A nanobody against a YdhG-like protein from Chryseobacterium

The surface that the nanobody covered on its target, a YdhG-like domain-containing protein from Chryseobacterium, was a patch of strands bearing aromatic and other hydrophobic side chains, bordered by loops rich in lysine and arginine. None of these binders was made or assayed: both structures and outcomes were computed.

Target sequence: MNPIQEYFYRIDEPARSTLLFLRKKILESDPENITETLSFGLPFFKFKKKMLCYLYYSKKHKKHYISFYHGDRLDHPLLISEGRKKFKILLIDENEDLPVELILSLIMEVKKHIKF

Starting nanobody: QVQLVESGGGLVQAGGSLRLSCAASGLTSDDYIMAWFRRAPGKEREFVAAIFLDNGKTYYADSVKGRFTISRDHAKNTVSLQMNSLRPEDTAVYYCAASEHLDFLTTFRQSDSDYWGQGTRVTVSA

Predicted complex (target, then binder):
Amino acid sequence: MNPIQEYFYRIDEPARSTLLFLRKKILESDPENITETLSFGLPFFKFKKKMLCYLYYSKKHKKHYISFYHGDRLDHPLLISEGRKKFKILLIDENEDLPVELILSLIMEVKKHIKF
Amino acid sequence: QVQLVESGGGLVQAGGSLRLSCAASGLTSDDYIMAWFRRAPGKEREFVAAIFLDNGKTYYADSVKGRFTISRDHAKNTVSLQMNSLRPEDTAVYYCAASEHLDFLTTFRQSDSDYWGQGTRVTVSA
Repeated sequence: MNPIQEYFYRIDEPARSTLLFLRKKILESDPENITETLSFGLPFFKFKKKMLCYLYYSKKHKKHYISFYHGDRLDHPLLISEGRKKFKILLIDENEDLPVELILSLIMEVKKHIKF
Repeated sequence: QVQLVESGGGLVQAGGSLRLSCAASGLTSDDYIMAWFRRAPGKEREFVAAIFLDNGKTYYADSVKGRFTISRDHAKNTVSLQMNSLRPEDTAVYYCAASEHLDFLTTFRQSDSDYWGQGTRVTVSA
């Protein structure tokens, strides 16, 4: 099992299935240009080798989240900064439908702000 | 209020060792990530090593992996950087940093929750 896959399989259900589905949708949205890496033990997603977002867990909120780079350029009621200057996070409720279309639209917006 | 004070910098010959220490006060929980960064003359600040205080996991930049070790002394409330097999390219000012968010490891823009020491100079002579 590769280290990225191992990260997801250490997470208990139902969150594991939700996050695996999110991972799949992110990669499928742009299979030519989006790659994933493990950084600081966490899944990071990159667009043409530039950072897009990463997945982690919030002890404060007791929920997993996706963190978007260039979050300061994103505007949506569900995004929170919590003092972050360049990132905003979206909390993932494992007991609710995953807002895949919103997440993919936010990723698309992040791509617009990437400089090569 | 979190305060970080570095010590242990100095002049050392290539191949030598130094141990940097970061005394931390005002940490309110184990939810902090502590890290060392460095800035060489004419270069931008770069990540060196991190320790997640809640689980003890450590991470290193590729350039120092195998030579440097970050560790925590819980009894003394310090985080240390053991630097072995030093090279002239390790010459830099080394900064201790702490944050509740891992984001500071990926960018150099500070947030309101990031804390930085004043730095300690390390010079490695050929």

Residues are numbered sequentially along each chain, not by an antibody scheme. Every swap was made in the binder, and each design was built on and compared with the current lead, initially the starting nanobody.

1. The first design combined L105Y and D112W in CDR3. L105 had rested on target F40, while D112 had grazed target G83 and K85. The swaps left the predicted hold on the target far looser, and were dropped. No reliable pose emerged, so contacts could not explain the loss, though either larger ring may have been hard to accommodate.

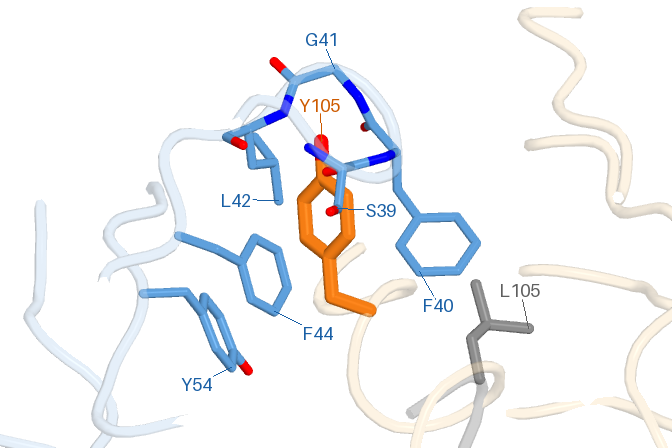
L105Y laid onto the earlier pose near target F40, L42 and F44, with the old side chain gray, the new one orange and target residues blue. In every panel, a dashed line is a polar contact in that particular model; the text counts only contacts that most of the models share.

2. H101D and L102P changed neighbours in CDR3. H101 had hydrogen-bonded to target R84 and the backbone of E82, and L102 had lain against target L42, Y54 and Y56. When the pair was introduced, predicted binding was weakened, and the lead stood. D101 formed a salt bridge with target R84 but sat near the like charge of E82, while P102 lacked the contact with target Y54. Neither swap could be blamed separately.

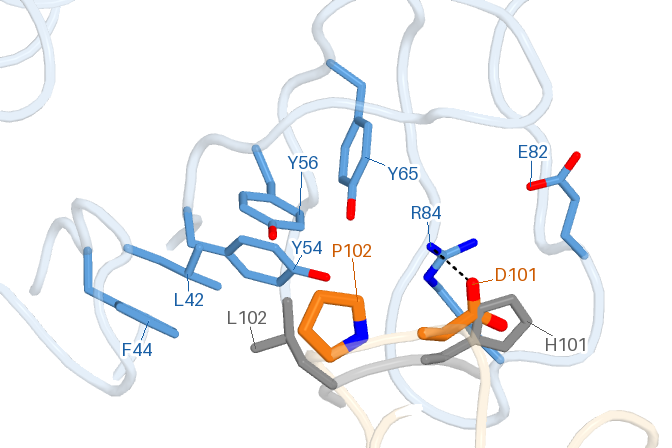
L102P and H101D beside target L42, Y54, Y56, E82 and R84.

3. Y59A in CDR2 accompanied D103E in CDR3. Y59 had covered target F40 and G41, hydrogen-bonding to the F40 backbone; D103 had hydrogen-bonded to target Y54 and formed a salt bridge with R84. The swaps weakened computed binding and were discarded. The pose shifted and these polar links disappeared. Glutamate kept the charge, so its extra length may have mattered, as may the removal of the tyrosine ring.

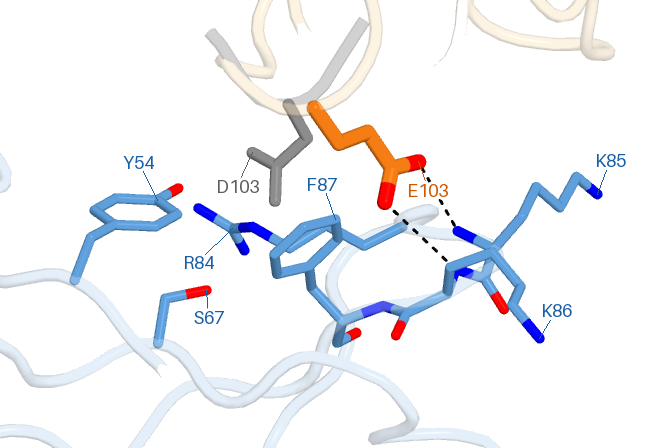
D103E among target Y54, R84 and F87.

4. D103S and T106S shortened two CDR3 side chains. D103 had linked target Y54 and R84, and T106 had nestled against target F44 and M51. The modelled grip became much looser, and neither swap was kept. The binder could not be placed with confidence; losing both a carboxylate and a packing methyl group was a plausible cause.

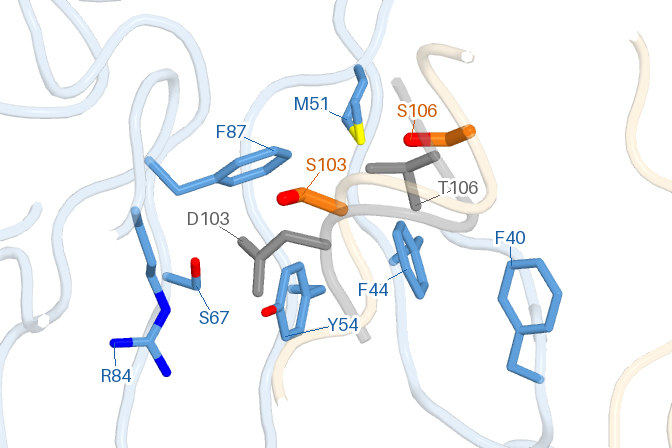
D103S and T106S laid onto the earlier pose, with target F44, M51, Y54 and R84.

5. L102P was paired with D112G in CDR3. L102 had touched target L42, Y54 and Y56, while D112 had only brushed target G83 and K85. With these swaps, predicted binding was improved, and the design became the current lead. P102 kept the leucine's partners, and G112 lay lightly against target G83. Binder F52 gained contact with target F40, although binder Y59 lost its hydrogen bond there. Rigid proline and pliable glycine may together have suited the loop's bound shape.

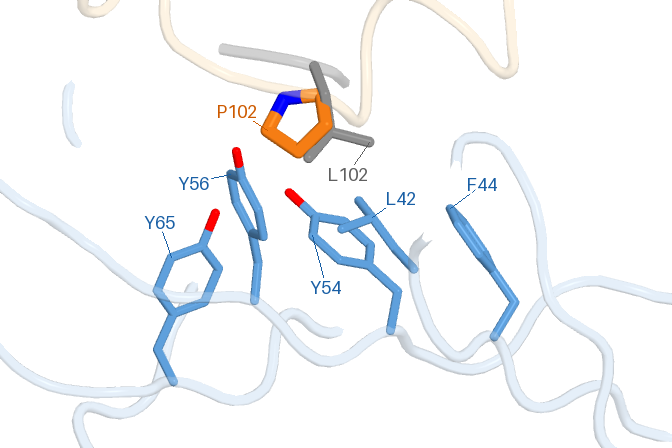
L102P against target L42, Y54 and Y56.

6. F52W in CDR2 came with S111K in CDR3. F52 had leaned on target F40, and S111 had skimmed target G83 and K85. The combination reduced predicted binding and was set aside. W52 lay on target L42 and Y56 instead of F40, and K111 met target K85. The relocated ring or the added positive charge beside a basic loop could have been responsible.

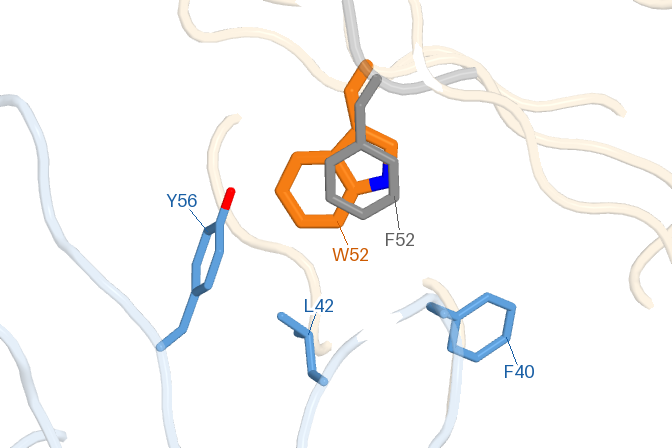
F52W with target F40, L42 and Y56.

7. L105T and Q110M both fell in CDR3, where L105 had contacted target F40 and Q110 had lacked a lasting partner. They left the computed hold far looser than that of the current lead, which stayed. T105 still reached target F40 and M110 grazed target K85, but binder D103 lost its hydrogen bond to target Y54 and its salt bridge to R84. The shorter, beta-branched threonine may have disturbed the nearby loop.

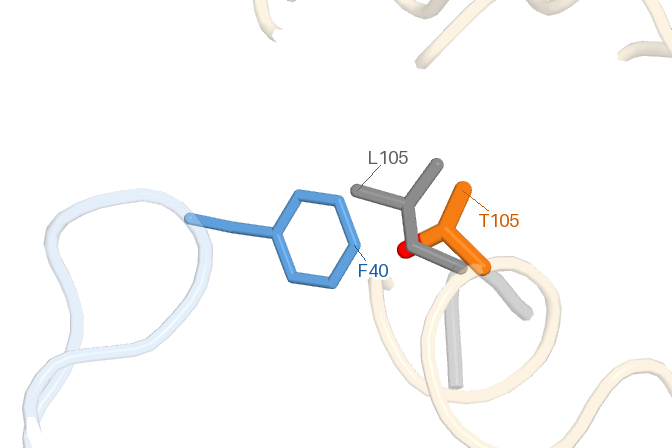
L105T beside target F40.

8. P102A, D103Q and T106V altered the middle of CDR3. P102 had sat on target L42, Y54 and Y56, D103 had bonded to target Y54 and R84, and T106 had touched target F44 and M51. When these entered the lead, predicted binding was greatly weakened, and the design was dropped. Without a trustworthy pose the cause remained uncertain, although removing the charge facing target R84 was a reasonable suspect.

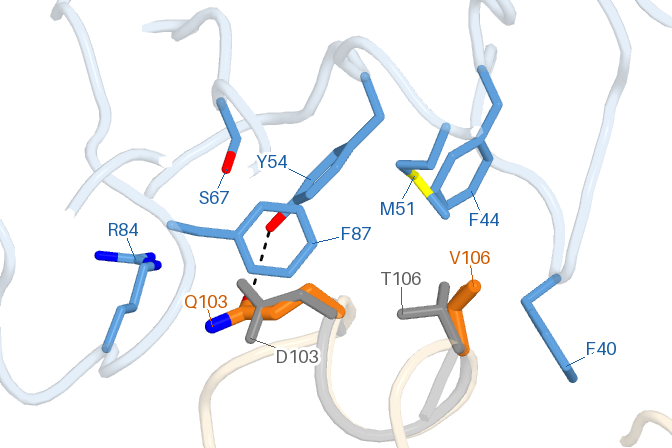
D103Q and T106V with target F44, M51, Y54, R84 and F87.

9. F52I in CDR2 joined T106I and R109D in CDR3. F52 had met target F40, T106 had met target F44 and M51, and R109 had made no consistent contact. The swaps weakened modelled binding and were not retained. I52 scarcely reached target F40, while I106 gave up target M51 for Y54 and F87. A new salt bridge from D109 to target K85 apparently did not offset the altered packing.

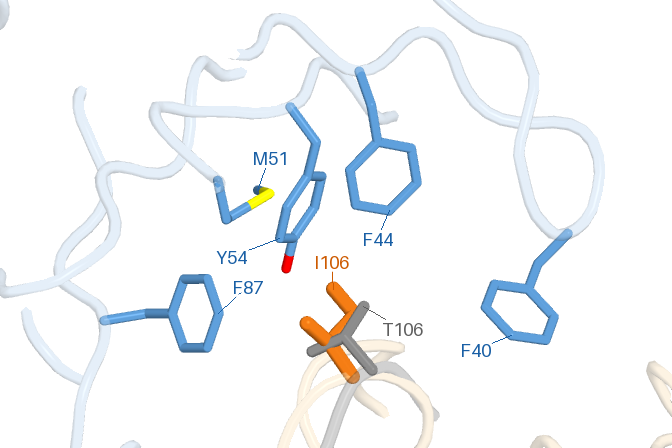
T106I among target F44, M51, Y54 and F87.

10. Y59N in CDR2 was combined with H101Y and L105Y in CDR3. Y59 and L105 had both pressed on target F40, and H101 had hydrogen-bonded to target E82 and R84. The predicted hold was far looser, and the lead was unchanged. The binder took a different pose, with Y101 against target Y69 and F87, N59 still on target F40, and Y105 without a stable partner. A second large loss involving L105Y suggested, without isolating it, that tyrosine fitted poorly there.

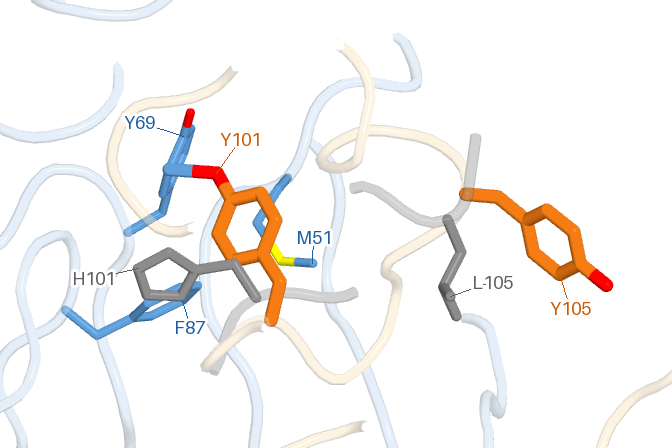
H101Y and L105Y, with the old binder laid onto the new pose, near target M51, Y69 and F87.

11. E100R, T106V and S111D were spread along CDR3. E100 had lacked a regular partner, T106 had rested on target F44 and M51, and S111 had brushed target G83 and K85. On their introduction, computed binding was improved, and all three passed into the current lead. V106 added target F87 to its contacts, D111 lay against target R84 and hydrogen-bonded to the K85 backbone, and R100 only grazed target Y56. Binder G112 gained a backbone hydrogen bond with target G83, binder H101 lost its bond to target E82, and binder D30 replaced D54 in pairing with target K59. Exchanging a hydroxyl for a methyl probably suited the hydrophobic patch, and an acid the basic loop, though their shares were unresolved.

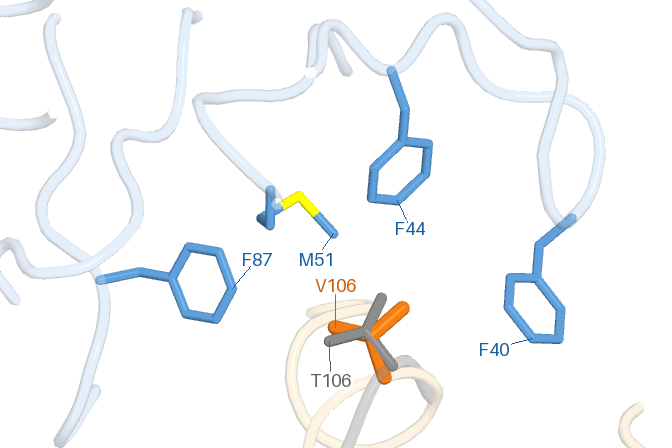
T106V among target F40, F44, M51 and F87.

12. P102F and S113H put aromatic rings into CDR3. P102 had fitted against target L42, Y54 and Y56, and S113 against target G83. The swaps sharply weakened predicted binding and were discarded. No dependable pose was available to show why; crowding, or the loss of proline's backbone restraint, was possible.

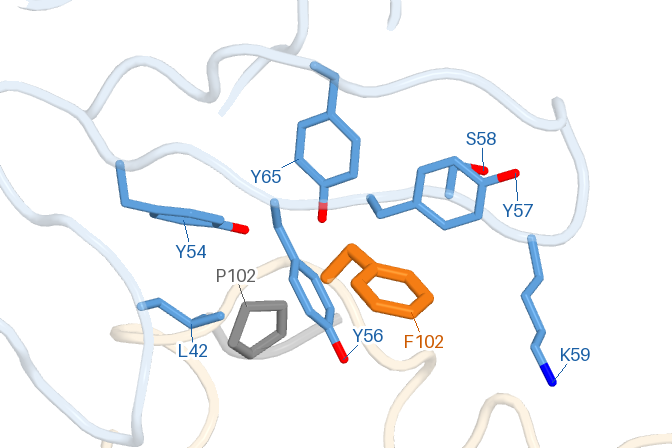
P102F laid onto the earlier pose near target L42, Y54 and Y56.

13. R109E and D114S changed two CDR3 residues that had no persistent contact with the target. They left the predicted hold tighter, and both were carried forward in the current lead. E109 just reached target K85, and S114 remained without a partner. Direct contacts explained little, but reversing a positive charge near the target's lysine-bearing loop may have improved longer-range attraction.

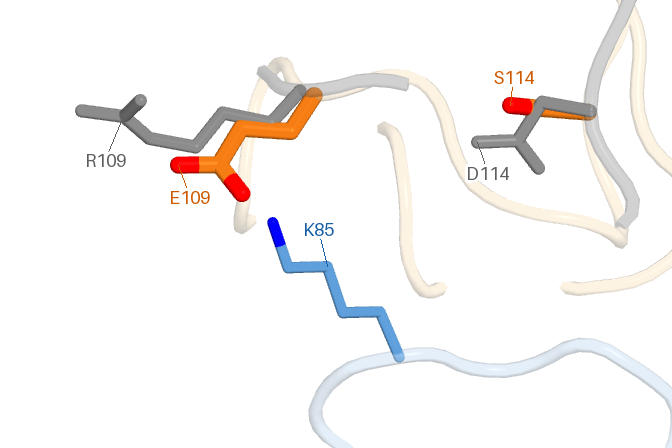
R109E and D114S with target K85.

14. F52M in CDR2 accompanied V106I and D111H in CDR3. F52 had touched target F40 and Y56, V106 had sat among target F40, F44, M51 and F87, and D111 had engaged target R84 and K85. With these swaps, modelled binding was greatly weakened, so the lead remained. Of those target partners, M52 kept only F40, I106 only F44, and H111 only K85. The hydrogen bonds from binder positions 111 and 112 to the target backbone vanished. Poorer hydrophobic fit and loss of the acid probably both contributed.

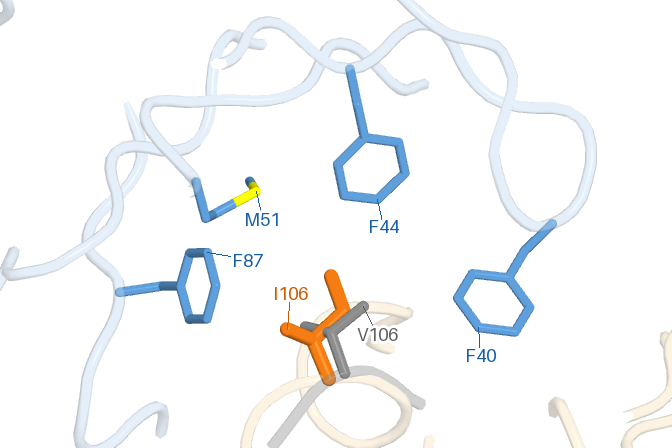
V106I with target F40, F44, M51 and F87.

15. D30S in CDR1 was paired with H101D in CDR3. D30 had formed a salt bridge with target K59, and H101 had lain against target E82 and R84, hydrogen-bonding to the latter. The swaps had essentially no effect on predicted binding, and the current lead was kept. S30 hydrogen-bonded to target K59 and D101 formed a salt bridge with target R84, so the exchanges may have roughly balanced.

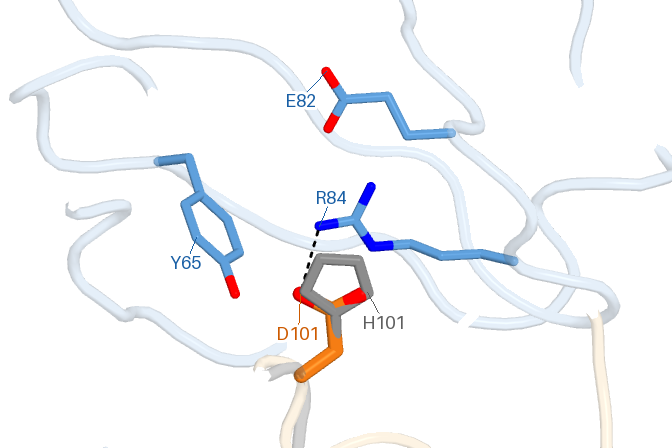
H101D near target Y65, E82 and R84.

The best design overall was design 13, carrying E100R, L102P, T106V, R109E, S111D, D112G and D114S, all in CDR3. It was predicted to bind far better than the starting nanobody, with a confidently modelled interface.

Final sequence: QVQLVESGGGLVQAGGSLRLSCAASGLTSDDYIMAWFRRAPGKEREFVAAIFLDNGKTYYADSVKGRFTISRDHAKNTVSLQMNSLRPEDTAVYYCAASRHPDFLVTFEQDGSSYWGQGTRVTVSA

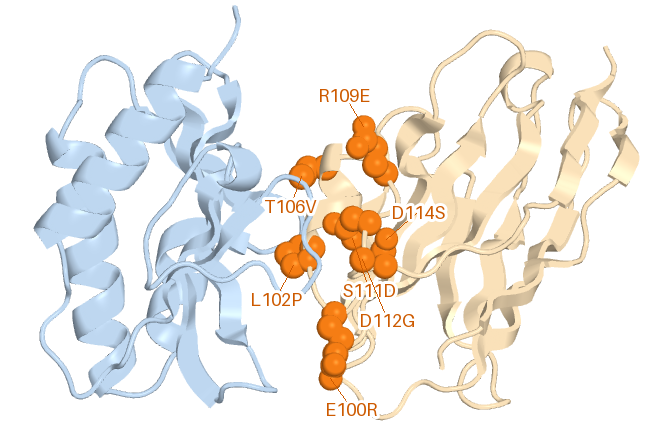
The whole final complex, with the target pale blue, the binder pale orange and side chains that differ from the start as orange spheres.

The predictions favored a binder that fitted the target's hydrophobic patch closely and offered acids to its basic rim, although swaps always came in groups and preferences at single positions remained inferences. On the patch, they favored binder proline 102 against target L42, Y54 and Y56, and valine 106 among target F40, F44, M51 and F87. Binder F52, Y59, L105 and the framework residue F47 gathered around target F40. At the rim, they favored binder aspartate 103 linking target Y54 and R84, aspartate 111 and glutamate 109 near target K85, and small residues at 112 and 113 whose backbones bonded to target G83. Binder positions 30 and 101 appeared more tolerant of polar alternatives.

The binder changes to avoid, judging by the designs predicted to be weaker, were replacing D103, even with glutamate; replacing F52, Y59 or L105; placing phenylalanine at 102 or serine or isoleucine at 106; and presenting lysine or histidine at 111 to the target's basic loop.